# Antibody swaps against a Rieske iron-sulfur subunit

Our target is the cytochrome bc1 complex Rieske iron-sulfur subunit from Micrococcales.

Target sequence: MATQPSRRTLLQVAGTVGAAAATTGALAGCGGSSAAPAQTTSAAGSALKAADIPVGGGKVVGQVVVTQPTAGTFKAFSAVCTHEGCLVSKIESAKITCTCHGSVFDAATGAVVSGPAKGPLAAKTVTVSGDSLTLS

Starting antibody Fv, with heavy (H:) and light (L:) chains each numbered sequentially: VH: EVHLVESGGALVKPGGSLKLSCAASGFTFSDYLMSWVRQTPDKRLEWVATILPDGSDKYYPDSVKGQFTISRDNAKNTLYLQMSSLKSEDTAMYYCSIQLSFRKAYWGQGTSVTVSS VL: DVLMTQTPLSLPVSLGDQASISCKSSQSLLNGNGNSMLEWYLQKPGQSPKLLVYKASKRFSGVPDRFSGSGSGTDFTLKISRVEAEDLGTYYCFQHLSPPPAFGGGTKLEIK

Co-folded model of the target and the binder:
Amino acid sequence: MATQPSRRTLLQVAGTVGAAAATTGALAGCGGSSAAPAQTTSAAGSALKAADIPVGGGKVVGQVVVTQPTAGTFKAFSAVCTHEGCLVSKIESAKITCTCHGSVFDAATGAVVSGPAKGPLAAKTVTVSGDSLTLS
Amino acid sequence: EVHLVESGGALVKPGGSLKLSCAASGFTFSDYLMSWVRQTPDKRLEWVATILPDGSDKYYPDSVKGQFTISRDNAKNTLYLQMSSLKSEDTAMYYCSIQLSFRKAYWGQGTSVTVSS
Amino acid sequence: DVLMTQTPLSLPVSLGDQASISCKSSQSLLNGNGNSMLEWYLQKPGQSPKLLVYKASKRFSGVPDRFSGSGSGTDFTLKISRVEAEDLGTYYCFQHLSPPPAFGGGTKLEIK
């Protein structure tokens, strides 16, 4: 039996994506429950901005978690929890939490802080270029 | 041996409130996150709440957000689900559950909640 | 949210038949390590659900080898090669890659 999962929505992106499926861009004024267009953003096409990553926090992008443990310092790790393979879901207070079984990792190093995971999150590369971050 | 026993299920009227309990033994309760899952009369299963080991964070689907509150008392090895503003669609068997790993998953026997006039 | 669609909803069989149950997810359940985060459960009458298969194809301890899971990504199948009376009940698929976790609607395996 699965115990658990996790959070309500990984991103809790209320309203921004409620609608779904149409051709991209359009959802802009379209169909969504409010409104805003889809943004394919823009940032010259960059998908990830440094400003999107809170200091002391982070963001899961696909299966990579990007953190900013101190201002101006960015780190990236696999978001695949080393316990049983769920995606990590919450990054706060310089910790990355997987809510399947409660494993917690250090947001600066990826090392295990607590819970059933036994190894660190695999390191990934993040490169800062102007306002943008590039993951590899 | 892991043992989970739910209690507190009852017949309640719409708009009422109820608090479910789950007594846990056989593992270090404070080390693990815990969940509630419900099964409606049509046999559909629905996850309804999760709480981290220290109680610091709680997670709910939109269908019960603002209506249910999960909590835990690690000194008593007990998990709780406070339900308010109950509606007929909340009628279900409520299970507490833990998964120590995918190979060590446990559910209790469930406690029945019926919301009916 | 990931929608899980199980078919059929009811599967009448004779004992000894092969049974096949389908589960489709609205999004890929494949993680970056190559595992599909899909489980299969059986709930026998009067019991809580019990795990049969995890990571789409791995049998849980004590599950007979007549149960086999297959599939990856979005399309998954549970097969029972020779149905026995103890296999009757309701089968659920369950995804736990992307929150919120979600169950399929269930497939009742019952005697024809």
């Amino acid at each position: 039996m699965a115990t658990q999962p996790s959070r309500r929505t990984l991103l809790q992106v209320a309203g921004t994506v409620g609608a779904a499926a149409a051709t991209t861009g359009a959802l802009a004024g379209c169909g969504g429950s409010s409104a805003a267009p889809a943004q394919t953003t823009s940032a010259a096409g960059s998908a990830l901005k440094a400003a999107d990553i809170p200091v002391g926090g982070g963001k899961v992008v696909g299966q990579v978690v990007v953190t900013q443990p101190t201002a101006g310092t960015f780190k990236a790790f696999s978001a695949v929890c080393t316990h049983e393979g769920c995606l990590v879901s919450k990054i706060e207070s310089a910790k990355i939490t997987c809510t399947c079984h409660g494993s917690v990792f250090d947001a600066a190093t990826g090392a295990v802080v607590s819970g059933p995971a036994k190894g660190p999150l695999a390191a990934k590369t993040v490169t800062v270029s102007g306002d943008s971050l590039t993951l590899s | 041996e892991v043992h989970l026993v739910e209690s507190g299920g009852a017949l309640v009227k719409p708009g009422g409130s109820l608090k479910l309990s789950c007594a846990a033994s056989g593992f270090t309760f404070s080390d693990y996150l815990m969940s509630w899952v419900r099964q409606t009369p049509d046999k559909r299963l629905e996850w309804v709440a999760t709480i981290l080991p220290d109680g610091s964070d709680k997670y709910y689907p939109d269908s019960v957000k603002g209506q249910f509150t999960i909590s835990r008392d690690n000194a008593k090895n007990t998990l709780y689900l406070q339900m308010s503003s109950l509606k007929s669609e909340d009628t279900a068997m409520y299970y507490c559950s833990i998964q120590l790993s995918f190979r060590k998953a446990y559910w209790g026997q469930g406690t029945s909640v019926t919301v009916s006039s | 949210d990931v929608l899980m669609t199980q078919t059929p909803l009811s599967l009448p069989v004779s004992l000894g038949d092969q049974a096949s149950i389908s589960c489709k997810s609205s999004q890929s359940l494949l993680n970056g390590n190559g595992n599909s985060m899909l489980e299969w459960y059986l709930q026998k009458p009067g019991q809580s659900p019990k795990l049969l298969v995890y990571k789409a194809s791995k049998r849980f301890s004590g599950v007979p080898d007549r149960f086999s899971g297959s599939g990856s990504g979005t399309d998954f199948t549970l097969k029972i090669s020779r149905v026995e009376a103890e296999d009757l009940g309701t089968y659920y698929c369950f995804q736990h890659l992307s929150p919120p976790p979600a169950f399929g609607g269930g497939t009742k395996l019952e005697i024809k």

Every structure and every effect on binding here is computed by a prediction model rather than measured.

## Glutamine in place of H:Pro53

We begin in CDR-H2, where glutamine in place of H:Pro53 is predicted to boost binding. Proline has no lasting contact with the target, whose residues carry no prefix. Glutamine rests against Gly102 and hydrogen-bonds to the backbones of Gly102 and Gly115. Its amide plausibly suits this exposed backbone, although the antibody also docks differently. This design becomes our template, the best so far.

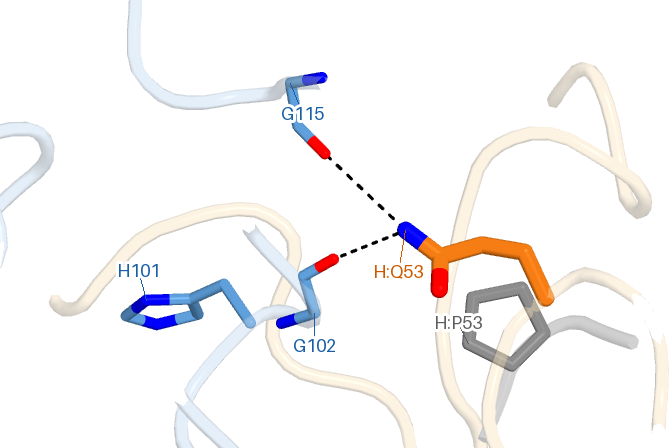
Glutamine in place of H:Pro53 near His101, Gly102 and Gly115, with the old side chain gray, the new one orange and target residues blue. Here and below, any dashes link polar atoms that lie close in one sampled model; the text goes by what most predictions agree on, which may be fewer bonds.

## Aspartate in place of L:Pro99

With aspartate in place of L:Pro99, in CDR-L3, the modelled interaction gets stronger. Proline simply leans on Ser89. Aspartate keeps that contact, hydrogen-bonds to Ser89 and Thr99, and forms a salt bridge with Lys90. Two hydroxyls and a positive charge make likely partners for a carboxylate. The pose shifts too, pairing L:Lys55 with Glu84. We carry this swap forward.

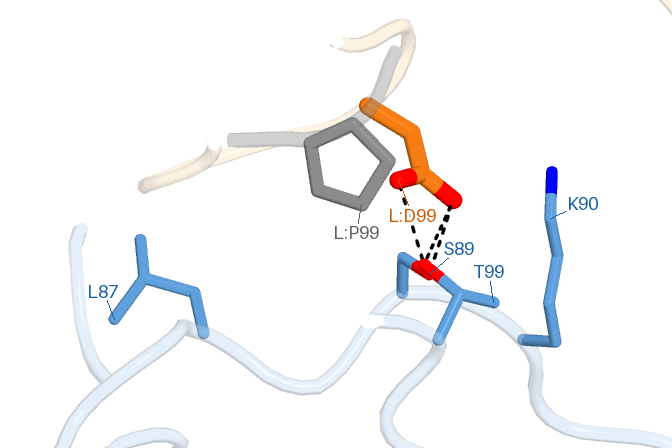
Aspartate in place of L:Pro99, beside Ser89, Lys90 and Thr99.

## Lysine in place of L:His96

Staying in CDR-L3, we put lysine in place of L:His96, and predicted affinity is far lower. Histidine hydrogen-bonds to Thr99 and fits against Thr99 and Cys100. Lysine only grazes Ser6, Leu11 and Cys100, in a different pose. A flexible, charged chain seems a poor substitute for the compact ring, so histidine stays.

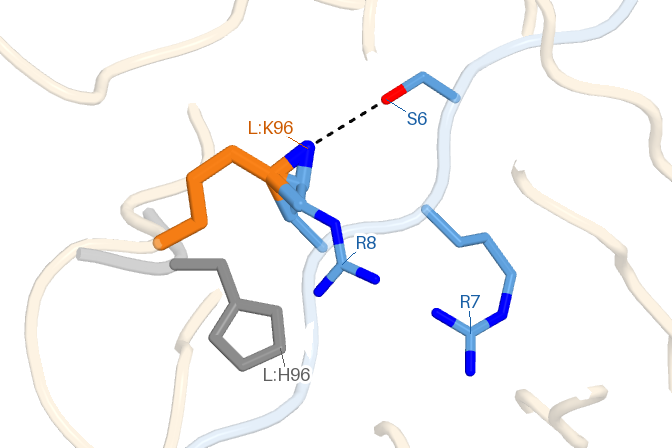
Lysine in place of L:His96 near Ser6, Arg7 and Arg8, with the old binder overlaid on the new pose.

## Glutamate in place of H:Phe102

Glutamate in place of H:Phe102, in CDR-H3, is expected to hurt. Phenylalanine lies against Glu84 and His101. Glutamate loses His101 and brings its negative charge close to Glu84, so repulsion is a reasonable explanation. The template is unchanged.

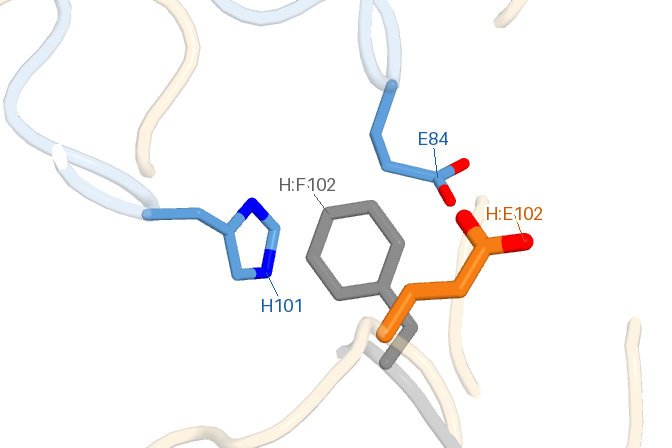
Glutamate in place of H:Phe102 near Glu84 and His101, with the old binder overlaid on the new pose.

## Glutamates in place of H:Leu33 and H:Gln53, histidine in place of H:Ser101, valine in place of L:Leu97

Together, these four swaps are far inferior by the score. In the template, H:Leu33 of CDR-H1 covers Thr99, His101 and Gly102, while H:Gln53 bonds to the target backbone. H:Ser101 of CDR-H3 brushes the surface, and L:Leu97 of CDR-L3 holds Leu87. The variant cannot be placed reliably, so we cannot read its contacts or blame any one swap. We discard all four.

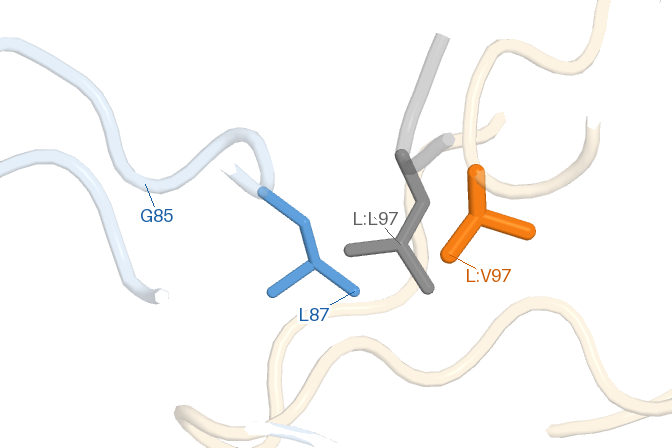
Valine in place of L:Leu97 near Gly85 and Leu87, with the variant overlaid on the earlier pose.

## Serine in place of L:Asp99

The modelled interaction gets weaker with serine in place of L:Asp99. Serine scarcely reaches Ser89, and the hydrogen bonds and Lys90 salt bridge disappear. Polarity alone apparently does not suffice, and we keep aspartate.

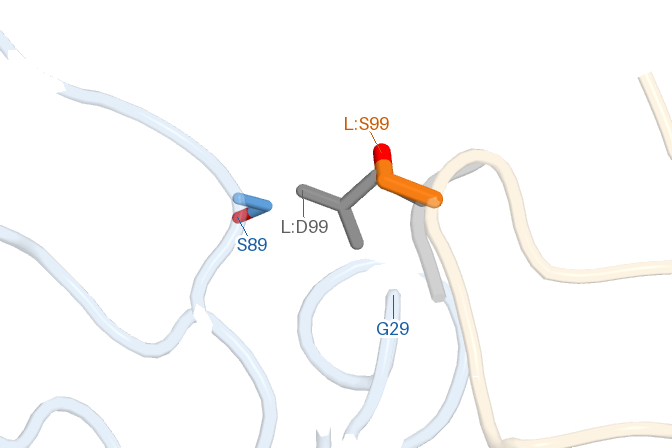
Serine in place of L:Asp99 near Gly29 and Ser89, with the old binder overlaid on the new pose.

## Aspartate in place of H:Tyr59

Back in CDR-H2, aspartate in place of H:Tyr59 is predicted to diminish binding. Tyrosine lies across Lys90 and Thr99, whereas the short aspartate finds no stable partner. Nearby H:Asp57 gains a salt bridge with Lys90, but that seemingly cannot repay the lost ring. Tyrosine remains.

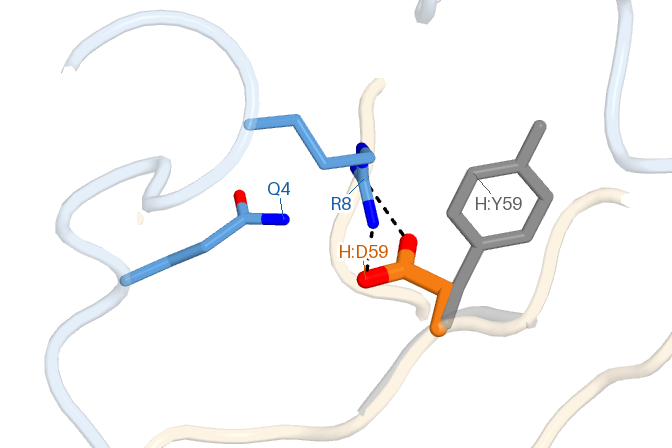
Aspartate in place of H:Tyr59 near Gln4 and Arg8, with the old binder overlaid on the new pose.

## Tyrosine in place of H:Leu52

In the same loop, tyrosine in place of H:Leu52 is expected to hurt badly. Leucine touches Thr97, and tyrosine reaches Thr99 and Gly102 as well. But the pose shifts: H:Gln99 loses its hydrogen bond to His101, and L:Leu30 and L:Gly32 lose theirs to Gln63. The extra bulk may lever the antibody away from those contacts, so we retain leucine.

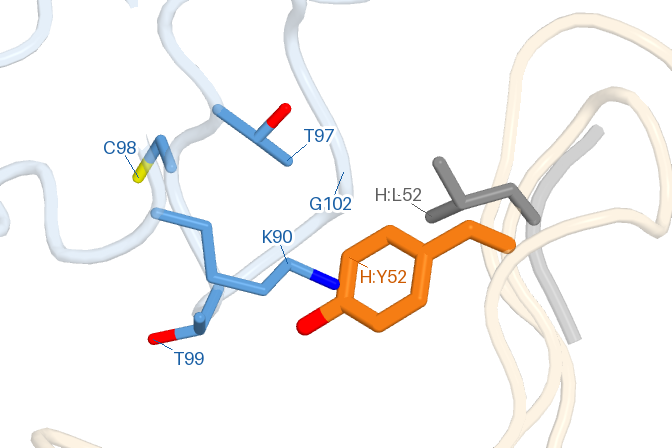
Tyrosine in place of H:Leu52 near Thr97, Thr99 and Gly102, with the old binder overlaid on the new pose.

## Proline in place of H:Gln53, arginine in place of L:His96

Predicted affinity is lower with proline in place of H:Gln53 and arginine in place of L:His96. Returning to proline removes the bonds to Gly102 and Gly115. Arginine still meets Cys100 but gives up Thr99. Either loss could matter, and this design cannot separate them. Neither swap is kept.

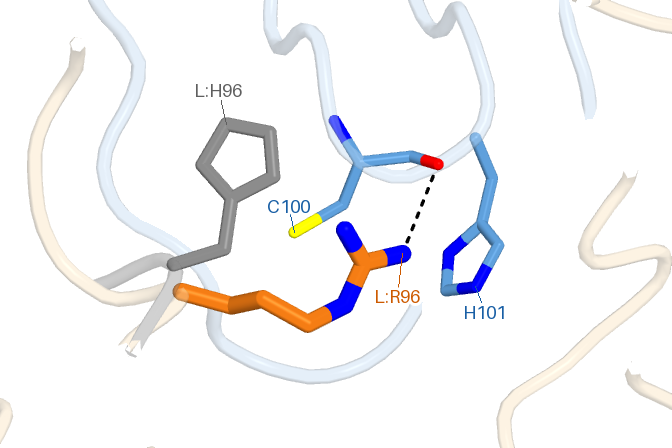
Arginine in place of L:His96 near Cys100 and His101, with the old binder overlaid on the new pose.

## Arginine in place of L:Asp99

Reversing the charge, with arginine in place of L:Asp99, is inferior by the score. Arginine still hydrogen-bonds to Ser89 but engages neither Thr99 nor Lys90. Proline, serine and arginine all trail aspartate, suggesting that this spot favors a carboxylate. Our template stands.

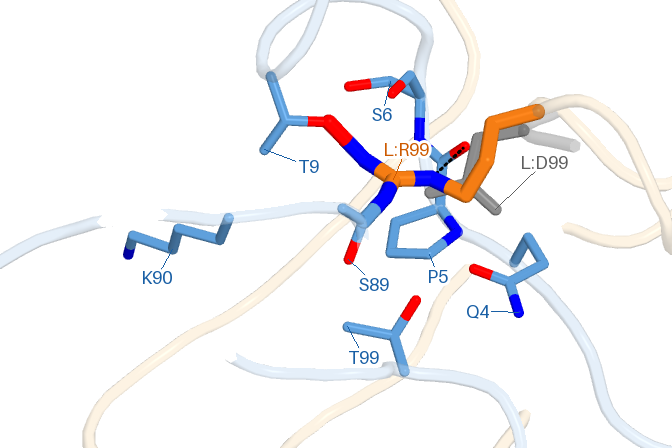
Arginine in place of L:Asp99 near Ser89, Lys90 and Thr99, with the old binder overlaid on the new pose.

## Lysine in place of L:Asn31

In CDR-L1, lysine in place of L:Asn31 makes the modelled interaction much weaker. Asparagine sits against Val80 and hydrogen-bonds to the Gly85 backbone. Lysine merely touches Gly85, and as the pose shifts, L:Met37 loses Gly85 and Cys86 while L:Lys55 loses Glu84. The short amide probably helps seat this whole region, and we keep it.

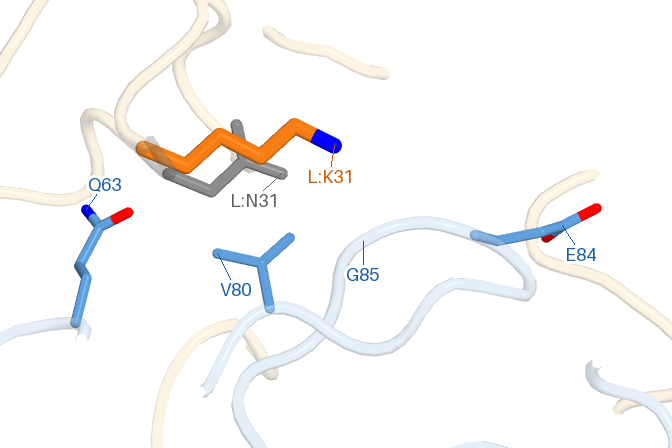
Lysine in place of L:Asn31, beside Gln63, Val80, Glu84 and Gly85.

## Serine in place of H:Phe102, threonine in place of L:Gly32

Serine in place of H:Phe102, together with threonine in place of L:Gly32, is expected to help. Serine trades the ring's contacts with Glu84 and His101 for a hydrogen bond to Glu84, a natural partner for a hydroxyl. In CDR-L1, threonine preserves glycine's backbone bond to Gln63 and adds packing against it. We cannot divide the credit, and both enter the template.

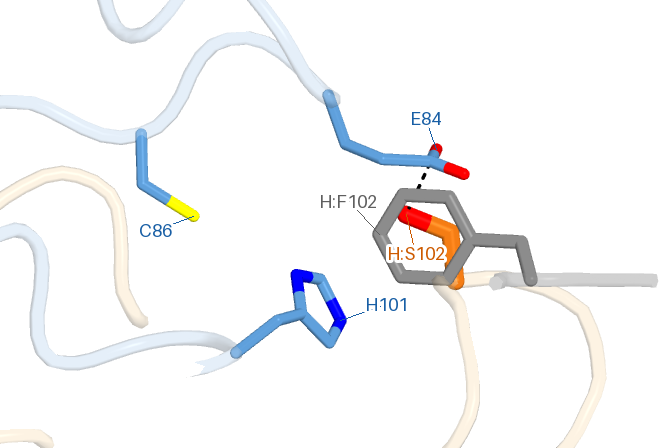
Serine in place of H:Phe102, beside Glu84, Cys86 and His101.

## Proline in place of H:Leu100, asparagine in place of L:Lys58, phenylalanine in place of L:Leu97, valine in place of L:Ser98

This combination is superior by the score. In CDR-L3, phenylalanine keeps leucine's backbone bond and packing with Leu87, and extends to Gln63 and Cys86. Valine settles against Leu87, which serine only skims. Fuller nonpolar coverage could explain the gain, though no swap is isolated. H:Pro100 in CDR-H3, like leucine, just brushes His83 and His101, and position L:58 in CDR-L2 has no consistent contact either way. All four carry forward.

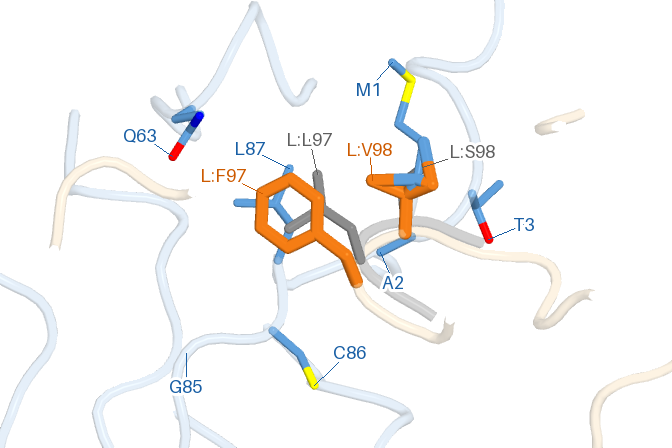
Phenylalanine in place of L:Leu97 and valine in place of L:Ser98, near Gln63, Cys86 and Leu87.

## Serine in place of H:Leu33, arginines in place of H:Ser102 and L:Lys55, histidine in place of L:Phe97

These swaps are predicted to diminish binding sharply. H:Ser33 only skims the patch that leucine covers. H:Arg102 bonds to Glu84 through its own backbone, and L:Arg55 in CDR-L2 loses lysine's bond to the Glu84 backbone. L:His97 holds Leu87 but lets go of Gln63 and Cys86. Thinner packing may contribute, but the causes are entangled. We keep the template.

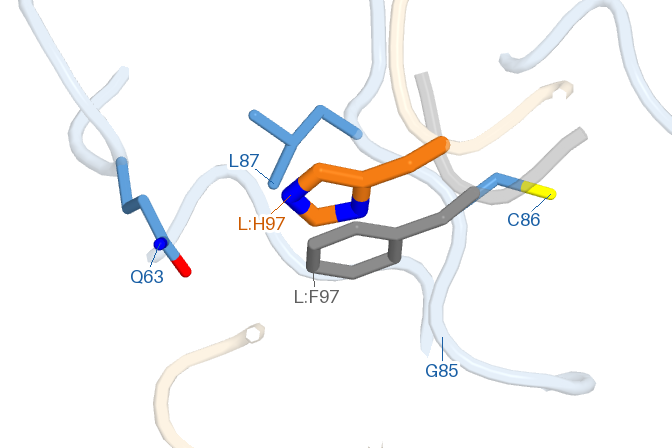
Histidine in place of L:Phe97, beside Gln63, Cys86 and Leu87.

## What the predictions favor

The best design is the template that gains L:Phe97 and its three companion swaps. It is far superior to the start by the score, with a confidently modelled interface.

Final sequence: VH: EVHLVESGGALVKPGGSLKLSCAASGFTFSDYLMSWVRQTPDKRLEWVATILQDGSDKYYPDSVKGQFTISRDNAKNTLYLQMSSLKSEDTAMYYCSIQPSSRKAYWGQGTSVTVSS VL: DVLMTQTPLSLPVSLGDQASISCKSSQSLLNTNGNSMLEWYLQKPGQSPKLLVYKASNRFSGVPDRFSGSGSGTDFTLKISRVEAEDLGTYYCFQHFVDPPAFGGGTKLEIK

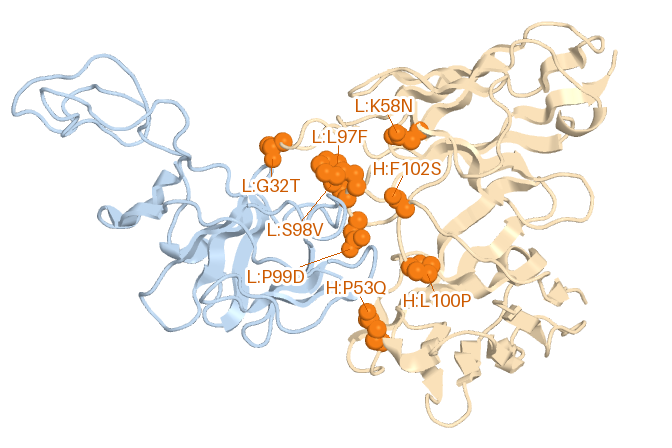
The final complex, with the target pale blue, the binder pale orange and side chains that differ from the start as orange spheres.

Around the target's Thr97 to Gly102, the predictions favor leucines at H:33 and H:52, an amide at H:53, an aromatic ring at H:59 and histidine at L:96. They prefer a carboxylate at L:99, which bonds to Ser89 and Thr99, although its Lys90 salt bridge is absent from the final model.

Along Glu84 to Leu87 and at Gln63, they favor the short amide of L:Asn31. With less certainty, because these swaps arrive in groups, they also favor small hydroxyl side chains at H:102 and L:32 and nonpolar ones at L:97 and L:98.

They argue against an acid facing Glu84, long positive side chains at L:31, L:96 or L:99, shrinking H:Tyr59 to aspartate, and adding bulk at H:52.